The starting design was a 79-residue minibinder against an HTH marR-type domain-containing protein from Bacillaceae.

Target sequence: MERYQQLFHELSMVHKPYIDQLNEILGRYALNRPQWTIMYILFNYGPHTLVEISKYQSIEKPAITRTVNSLEQQGYIQSFSSSDKRKKNIQLTAKGEKQYKVVRSEIDEFQIGKLIGITTDEQEQFLNILERIKQNFNE

Starting binder sequence: GPYAGLSSSERAQLEHYRKRGQEAKYQLALRMFQEAAAERAARGLDPDDDYDDDESDGLNPGPQFYPKLDAAERAYRAQ

Here is the predicted structure of the unmutated complex.
């Protein structure tokens, strides 16, 4: 197996157990990955329109709308209108921010645990490599 | 002012960074949003309209730029 073939194979072998275990954590909080991703965006980057969120997820707007509606029913997000009432911004509620922090803490412990024995310098190098690979997909 | 031509979500995101004291994120995002606003104005586009993904060339600096914002904040805190 060529080195480049092995590299992409190992990325897949890391990705699957990561996603499976992340889903287990989220499931304990009655969340799925699309819901978590929206909460993550809103917590880290502030209010967004549904169109902006669909670009992040690369998912059609109706699927994002269903996820947003579910989060609204749980009380984790709310919408507010700007001057253009055709476009609504969504943001975390106080309940949503509190829940995000609880779930984030468990996910932090999970992620840190999978990085045991990997130095901060190695992690920074890996971030740079990943960013460069991502750029090659956008050429 | 500095928010001229910005969309409603762009303004709300800037206020989110400001309220959290995320100065490096705020300054980088402000520059990116002002560049997008200038490009939209040059084309006669409404800042709150939807644009194609193929128009990511500065009309709509969305989530694909979050790594740059995160890196800027990390670098600022390391000073």
């Amino acid at each position: 197996m060529e080195r480049y073939q092995q590299l992409f194979h190992e990325l897949s072998m890391v990705h699957k157990p990561y996603i499976d275990q992340l889903n287990e954590i989220l499931g304990r909080y009655a969340l799925n990955r699309p819901q978590w991703t929206i909460m993550y965006i809103l917590f880290n980057y502030g209010p967004h329109t549904l169109v902006e969120i669909s670009k992040y997820q690369s998912i059609e707007k109706p699927a994002i709308t269903r996820t947003v509606n579910s989060l609204e029913q749980q009380g984790y997000i709310q919408s507010f209108s700007s001057s253009d009432k055709r476009k609504k911004n969504i943001q975390l509620t106080a309940k949503g921010e509190k829940q995000y922090k609880v779930v984030r803490s468990e996910i932090d412990e999970f992620q840190i645990g999978k990085l045991i024995g990997i130095t901060t310098d190695e992690q920074e190098q890996f971030l740079n490599i990943l960013e460069r690979i991502k750029q090659n997909f956008n050429e | 002012g500095p928010y001229a031509g910005l969309s409603s979500s762009e303004r709300a995101q800037l206020e989110h960074y400001r309220k959290r004291g995320q100065e490096a994120k705020y300054q980088l995002a402000l520059r990116m949003f002002q560049e997008a606003a200038a490009e939209r104005a040059a084309r006669g586009l409404d800042p709150d309209d939807d644009y194609d993904d193929d128009e990511s060339d500065g009309l709509n600096p969305g989530p694909q730029f979050y790594p740059k914002l995160d890196a800027a904040e990390r670098a600022y805190r390391a000073q």

The binder's first helix lay along target residues Phe43 to His48, with Gln13, His16 and Arg20 hydrogen-bonding to their backbone. From the second helix, Lys25 reached the backbone of target Asn44. The binder's Tyr17, Tyr66 and Asp70 gathered around target Tyr45, while an acidic binder loop faced target Arg86 and Lys87. All structures and changes in binding described here came from computation, not experiment.

## Round 1

Ser9Thr, Ala12Leu and Asp70Phe together were predicted to destabilize the complex severely. Binder position 9 traded its hydrogen bond to target Glu52 for one to Asn89, and Leu12 extended to target Phe80. Phe70, unable to hydrogen-bond as the aspartate had, only grazed target Tyr45. The added nonpolar contact apparently could not offset the disturbed polar ones.

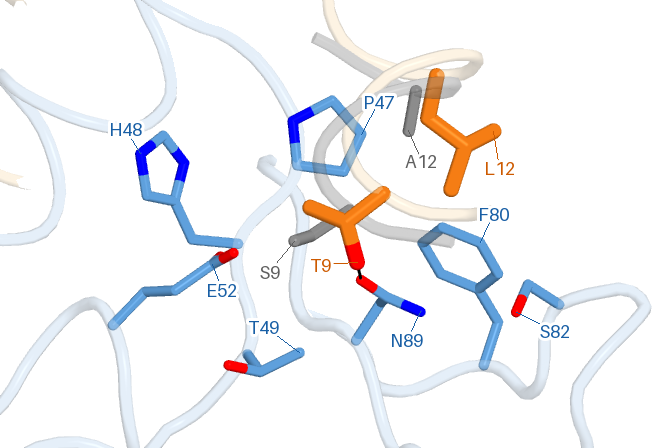
Ser9Thr and Ala12Leu near target Pro47, Glu52, Phe80 and Asn89, with old side chains gray, new ones orange and target residues blue. In every panel, a dashed line is a polar contact in that particular model; the text goes by what most predictions agree on, which may be fewer bonds.

## Round 2

With Gln13Asn and Lys25Arg, the binder was predicted to bind far worse, and it could not be placed reliably. Both original residues had hydrogen-bonded to the target backbone, Gln13 at Pro47 and Lys25 at Asn44. A shorter amide or a bulkier cation may have missed that geometry.

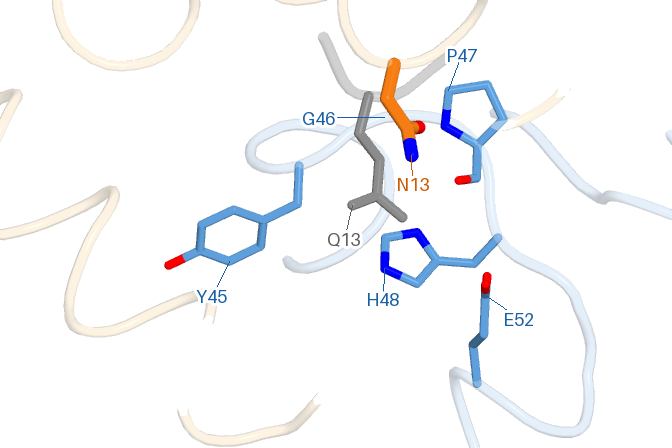
Gln13Asn beside target Gly46, Pro47 and His48.

## Round 3

Gln13Leu, Lys19Arg and Lys25Asp were predicted to be very harmful, leaving no trustworthy model of the complex. Binder Lys19 had made no lasting target contact, so suspicion fell on the other substitutions: neither leucine nor aspartate can donate a side-chain hydrogen bond to a backbone carbonyl.

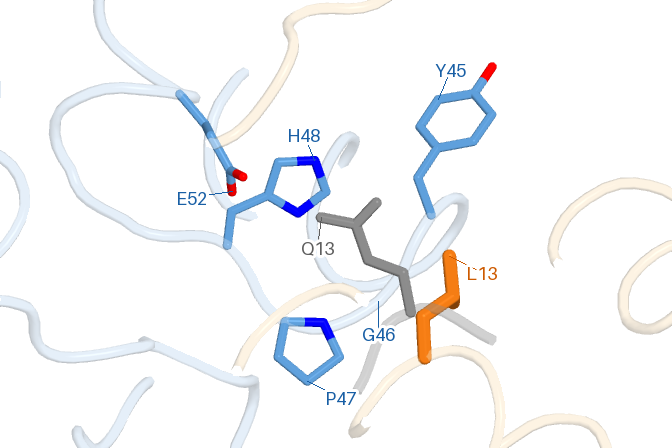
Gln13Leu, laid onto the earlier pose, with target Gly46, Pro47 and His48.

## Round 4

The pair Tyr17Trp and Asp50Met was predicted to bind worse. Trp17 stayed against target Tyr45 and added a bond to the Asn44 backbone. Met50 spread over target Val51, Glu52 and Lys55 but gave up the salt bridge to Lys87, which binder Asp49 took over. The contacts did not clearly explain the decline.

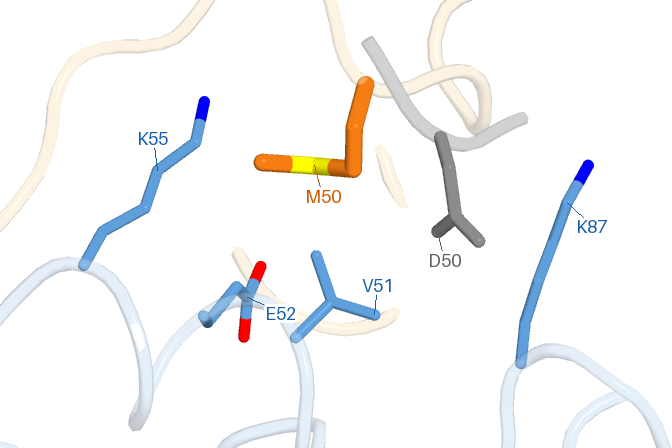
Asp50Met among target Val51, Glu52, Lys55 and Lys87.

## Round 5

Gln13Ser with Lys25Asn was predicted to destabilize the complex greatly, and the binder's position became uncertain. Both replacements were polar but shorter, and possibly fell short of the target backbone at Pro47 and Asn44. Their separate effects could not be told apart.

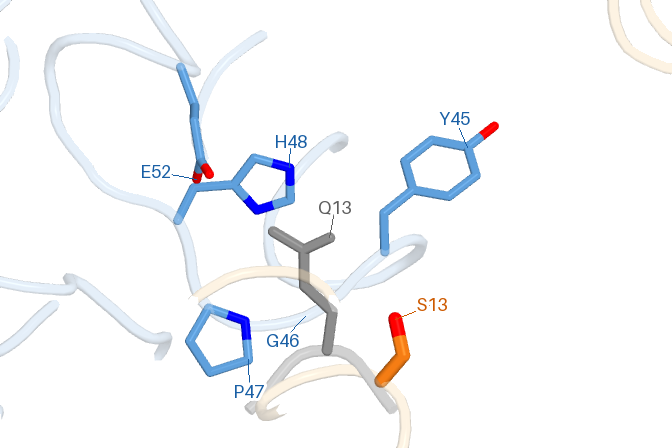
Gln13Ser, laid onto the earlier pose, near target Gly46, Pro47 and His48.

## Round 6

Combining Gln13Phe, His16Ile and Asp48Trp was predicted to be highly harmful. No dependable binding arrangement emerged. The substitutions removed the polar groups that had bonded to the target backbone at Pro47 and Phe43, and put a bulky ring where the binder loop met target Asp84 and Lys87. Any of these could have contributed.

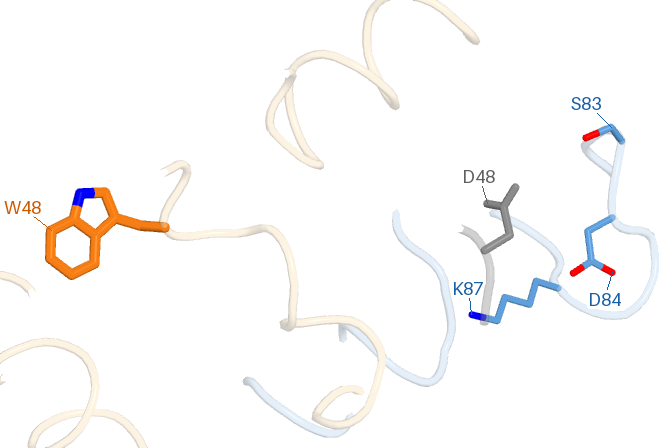
Asp48Trp, laid onto the earlier pose, beside target Ser83, Asp84 and Lys87.

## Round 7

The variant carrying Gln13Met, His16Tyr and Asp70Glu was predicted to bind worse. Tyr16 made broader contact than histidine, bonding to the backbone of target Leu42 as well as Phe43, and Glu70 kept the bond to target Tyr45. However, Met13 lost the bond to target Pro47, and binder Arg20 let go of Phe43. These losses may have outweighed the gains.

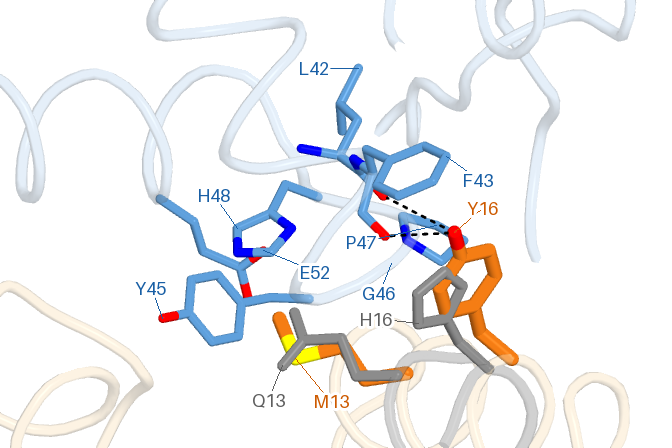
His16Tyr and Gln13Met along target Leu42, Phe43, Pro47 and His48.

## Round 8

A large destabilization was predicted for Gln13Arg, His16Leu and Tyr66Phe. Arg13 preserved the glutamine's contacts and added a salt bridge to target Glu52. Leu16, though, lost the bond to the target Phe43 backbone and only brushed that segment, while Phe66 lacked the hydroxyl that had bonded to target His48. Those missing bonds were plausible causes, and the starting design remained the running best.

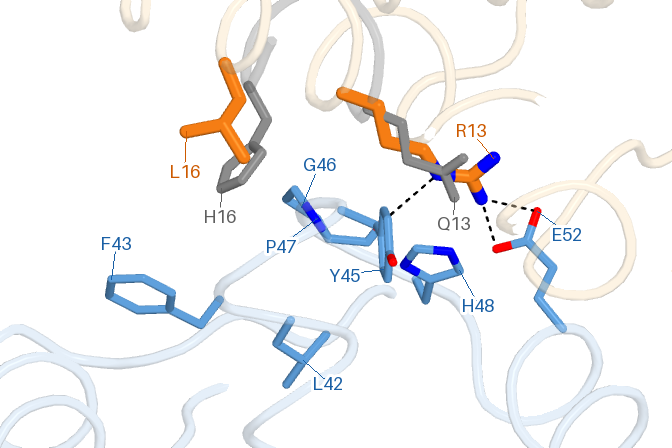
Gln13Arg and His16Leu with target Phe43, Gly46, Pro47 and Glu52.

## Round 9

Asn60Leu and Pro67Lys were predicted to stabilize the complex, and this design became the running best. Both original residues had scarcely reached the target. Leu60, in a loop, now rested against target Lys55, whose long side chain offers a nonpolar surface. Lys67, in the fourth helix, formed a salt bridge with target Glu131 despite the like charge of nearby Lys134. Binder Gln13 also gained a bond to target Glu52 and the acidic residues changed partners, so the benefit could not be assigned to either substitution.

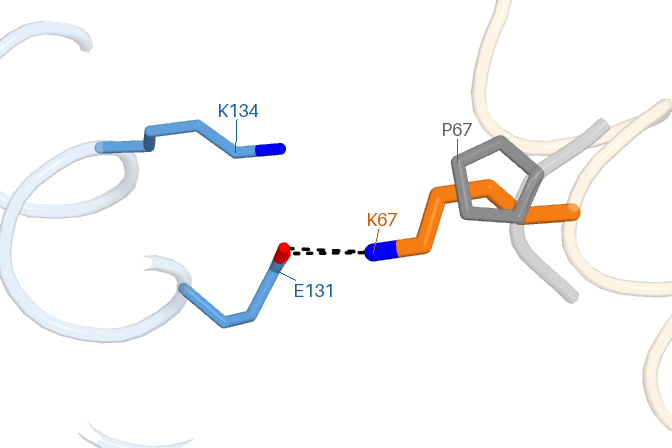
Pro67Lys facing target Glu131 and Lys134.

## Round 10

Ser56Ala and Leu60Met were predicted to be harmless but no help, and were not kept. Ala56 settled against target Lys55 and Met60 extended to target Glu52, while binder Asp53 lost its salt bridge to Lys55. Gains and losses may have cancelled.

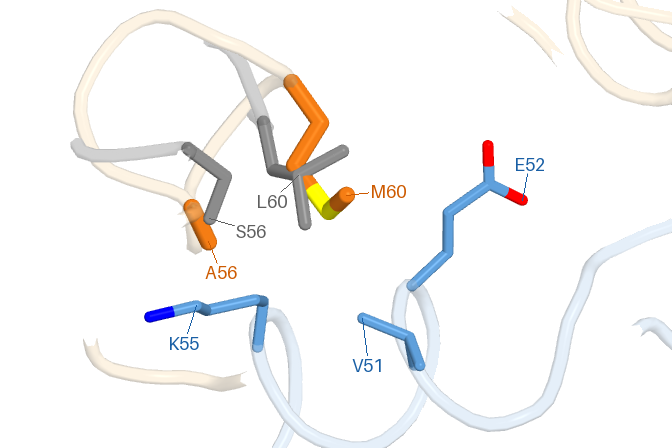
Leu60Met and Ser56Ala near target Val51, Glu52 and Lys55.

## Round 11

Much worse binding was predicted with His16Arg, Tyr66Phe and Asp70Glu, and the model gave no reliable placement. All the replaced residues had touched target Tyr45. Arginine may have fitted poorly where the compact histidine met the target backbone, and Phe66 could not hydrogen-bond to target His48.

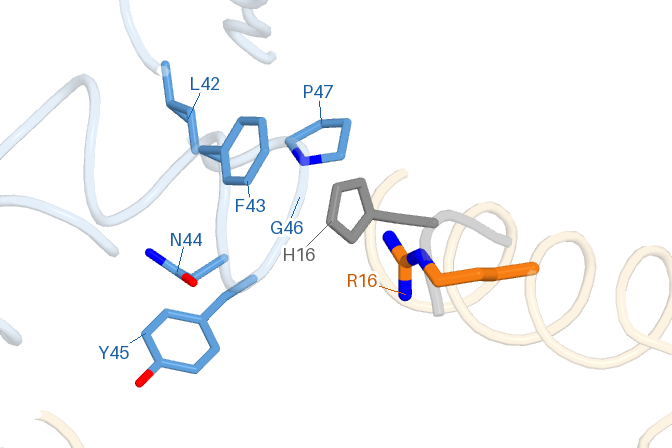
His16Arg, laid onto the earlier pose, with target Phe43, Tyr45 and Gly46.

## Round 12

Ser8Asp, Met32Lys and Ser56Glu were predicted to be helpful, and all were carried into the new running best. Asp8 hydrogen-bonded to target Ser82, where the serine had bonded to Asn89. Glu56 turned a marginal position into a salt bridge with target Lys87, and binder Asp48 paired backbone to backbone with that same lysine. Lys32 made no steady contact. A firmer hold on this basic target loop may have outweighed the salt bridges lost at target Lys55 and Lys61.

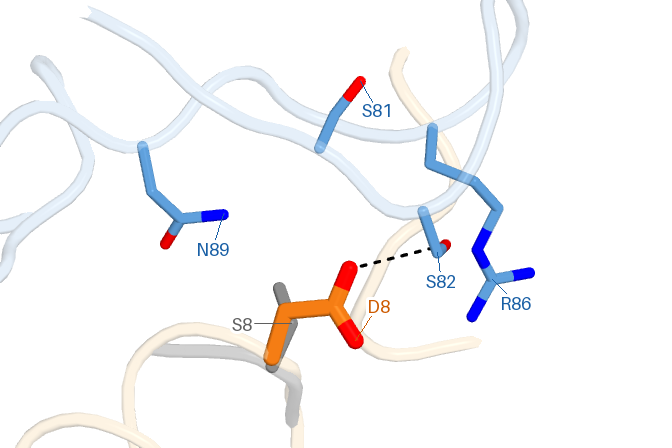
Ser8Asp beside target Ser81, Ser82, Arg86 and Asn89.

## Round 13

Asp8Ile, Tyr17Val and Leu60Phe were predicted to destabilize the complex sharply. Ile8 touched target Ser82 without bonding to it, and the small Val17 lost the tyrosine's contact with target Tyr45 altogether. Phe60 still lay against target Val51, but the binder's backbone bonds to Lys87 disappeared, as did Lys25's bond to target Asn44. The interface seemed to have loosened in several places.

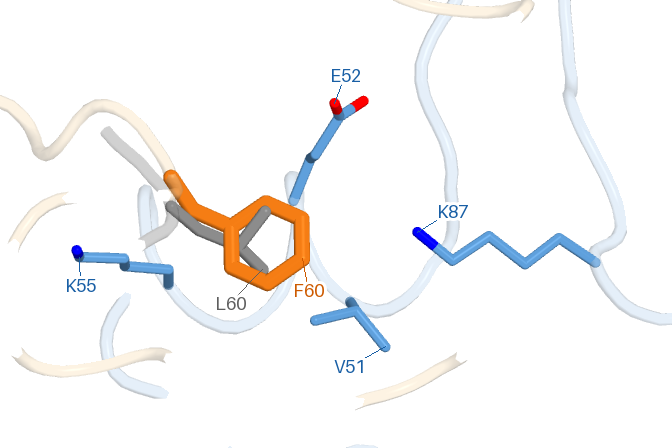
Leu60Phe among target Val51, Glu52, Lys55 and Lys87.

## Round 14

Glu39Lys with Tyr66Phe was predicted to be harmful. Binder position 39 had no steady target contact before or after. Phe66 still nestled among target Tyr45, His48 and Tyr56, but lost the hydrogen bond to His48. This was the clearest suggestion that the hydroxyl mattered, although the charge reversal at position 39 could have acted indirectly.

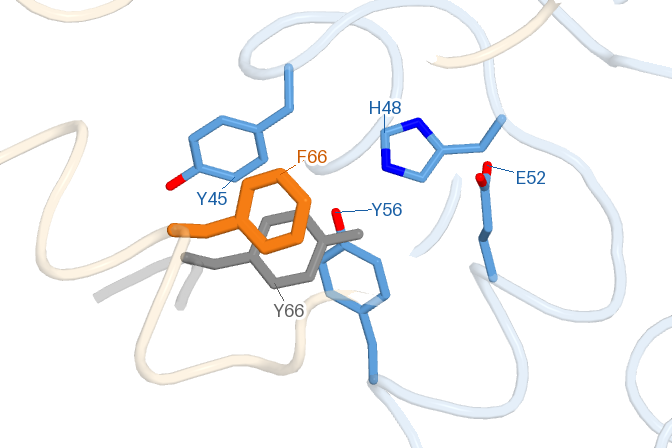
Tyr66Phe with target Tyr45, His48 and Tyr56.

## Round 15

Leu6Met and Asp8Glu left predicted binding essentially unchanged, and the running best stood. Position 6 stayed clear of the target. The longer Glu8 bonded to target Asn89 and to both the backbone and side chain of Ser82, while binder Pro47 lost a backbone bond to target Lys87. The richer contacts at position 8 brought no evident net gain.

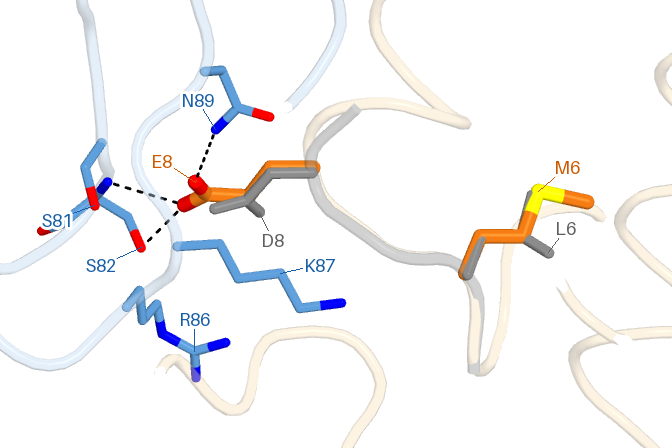
Asp8Glu and Leu6Met, with target Ser81, Ser82, Lys87 and Asn89.

## Round 16

With Asp8Glu, Ala24Gly and Ala36Leu, the binder was predicted to bind better, and it became the running best. Glu8 again bonded to target Ser82 and Asn89, and binder Leu69 came into contact with target Tyr45. Gly24 and Leu36, in the second helix, made no lasting target contact. Since Asp8Glu had brought no net gain alongside Leu6Met, they may have helped by adjusting the binder's own shape, though the contacts could not establish this.

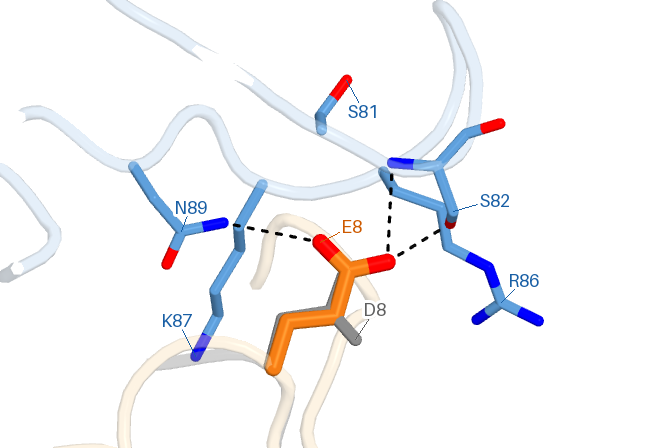
Asp8Glu near target Ser81, Ser82 and Asn89.

## The final design

The round 16 design was the best overall, predicted to bind far better than the start through a confidently modelled interface. It carried Ser8Glu, Ala24Gly, Met32Lys, Ala36Leu, Ser56Glu, Asn60Leu and Pro67Lys.

Final binder sequence: GPYAGLSESERAQLEHYRKRGQEGKYQLALRKFQELAAERAARGLDPDDDYDDDEEDGLLPGPQFYKKLDAAERAYRAQ

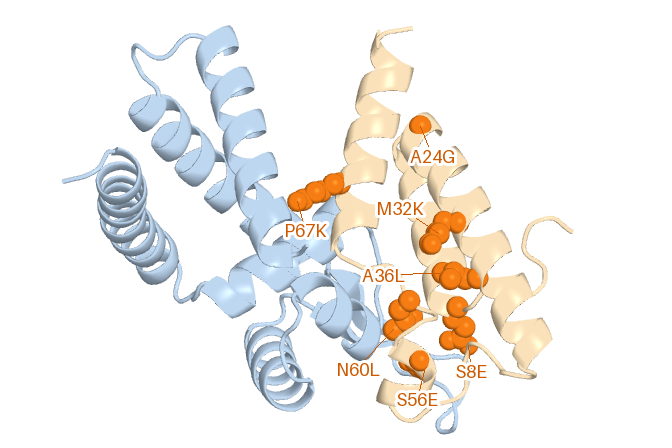
The whole final complex, with the target pale blue, the binder pale orange and side chains that differ from the start as orange spheres.

## What this target wants

The predictions favored keeping the core that gripped target Phe43 to His48. Binder Gln13, His16, Arg20 and Lys25 supplied hydrogen bonds to its exposed backbone. Tyr17, Tyr66 and Asp70 surrounded target Tyr45, with the Tyr66 hydroxyl bonding to His48. Every variant that altered position 13, 16, 17, 25, 66 or 70 was predicted to bind worse, although none tested a substitution alone.

Predicted gains came with changes outside that core. The favored designs had an acidic residue at binder position 8 for target Ser82 and Asn89, glutamate at 56 for target Lys87, leucine at 60 against target Val51 and Lys55 (methionine also appeared tolerated), and lysine at 67 for target Glu131. They also retained the acidic loop facing target Arg86.

The predictions argued against shortening or swapping the core's hydrogen-bonding side chains, and especially against trading them for nonpolar ones, even where the replacement touched more of the target.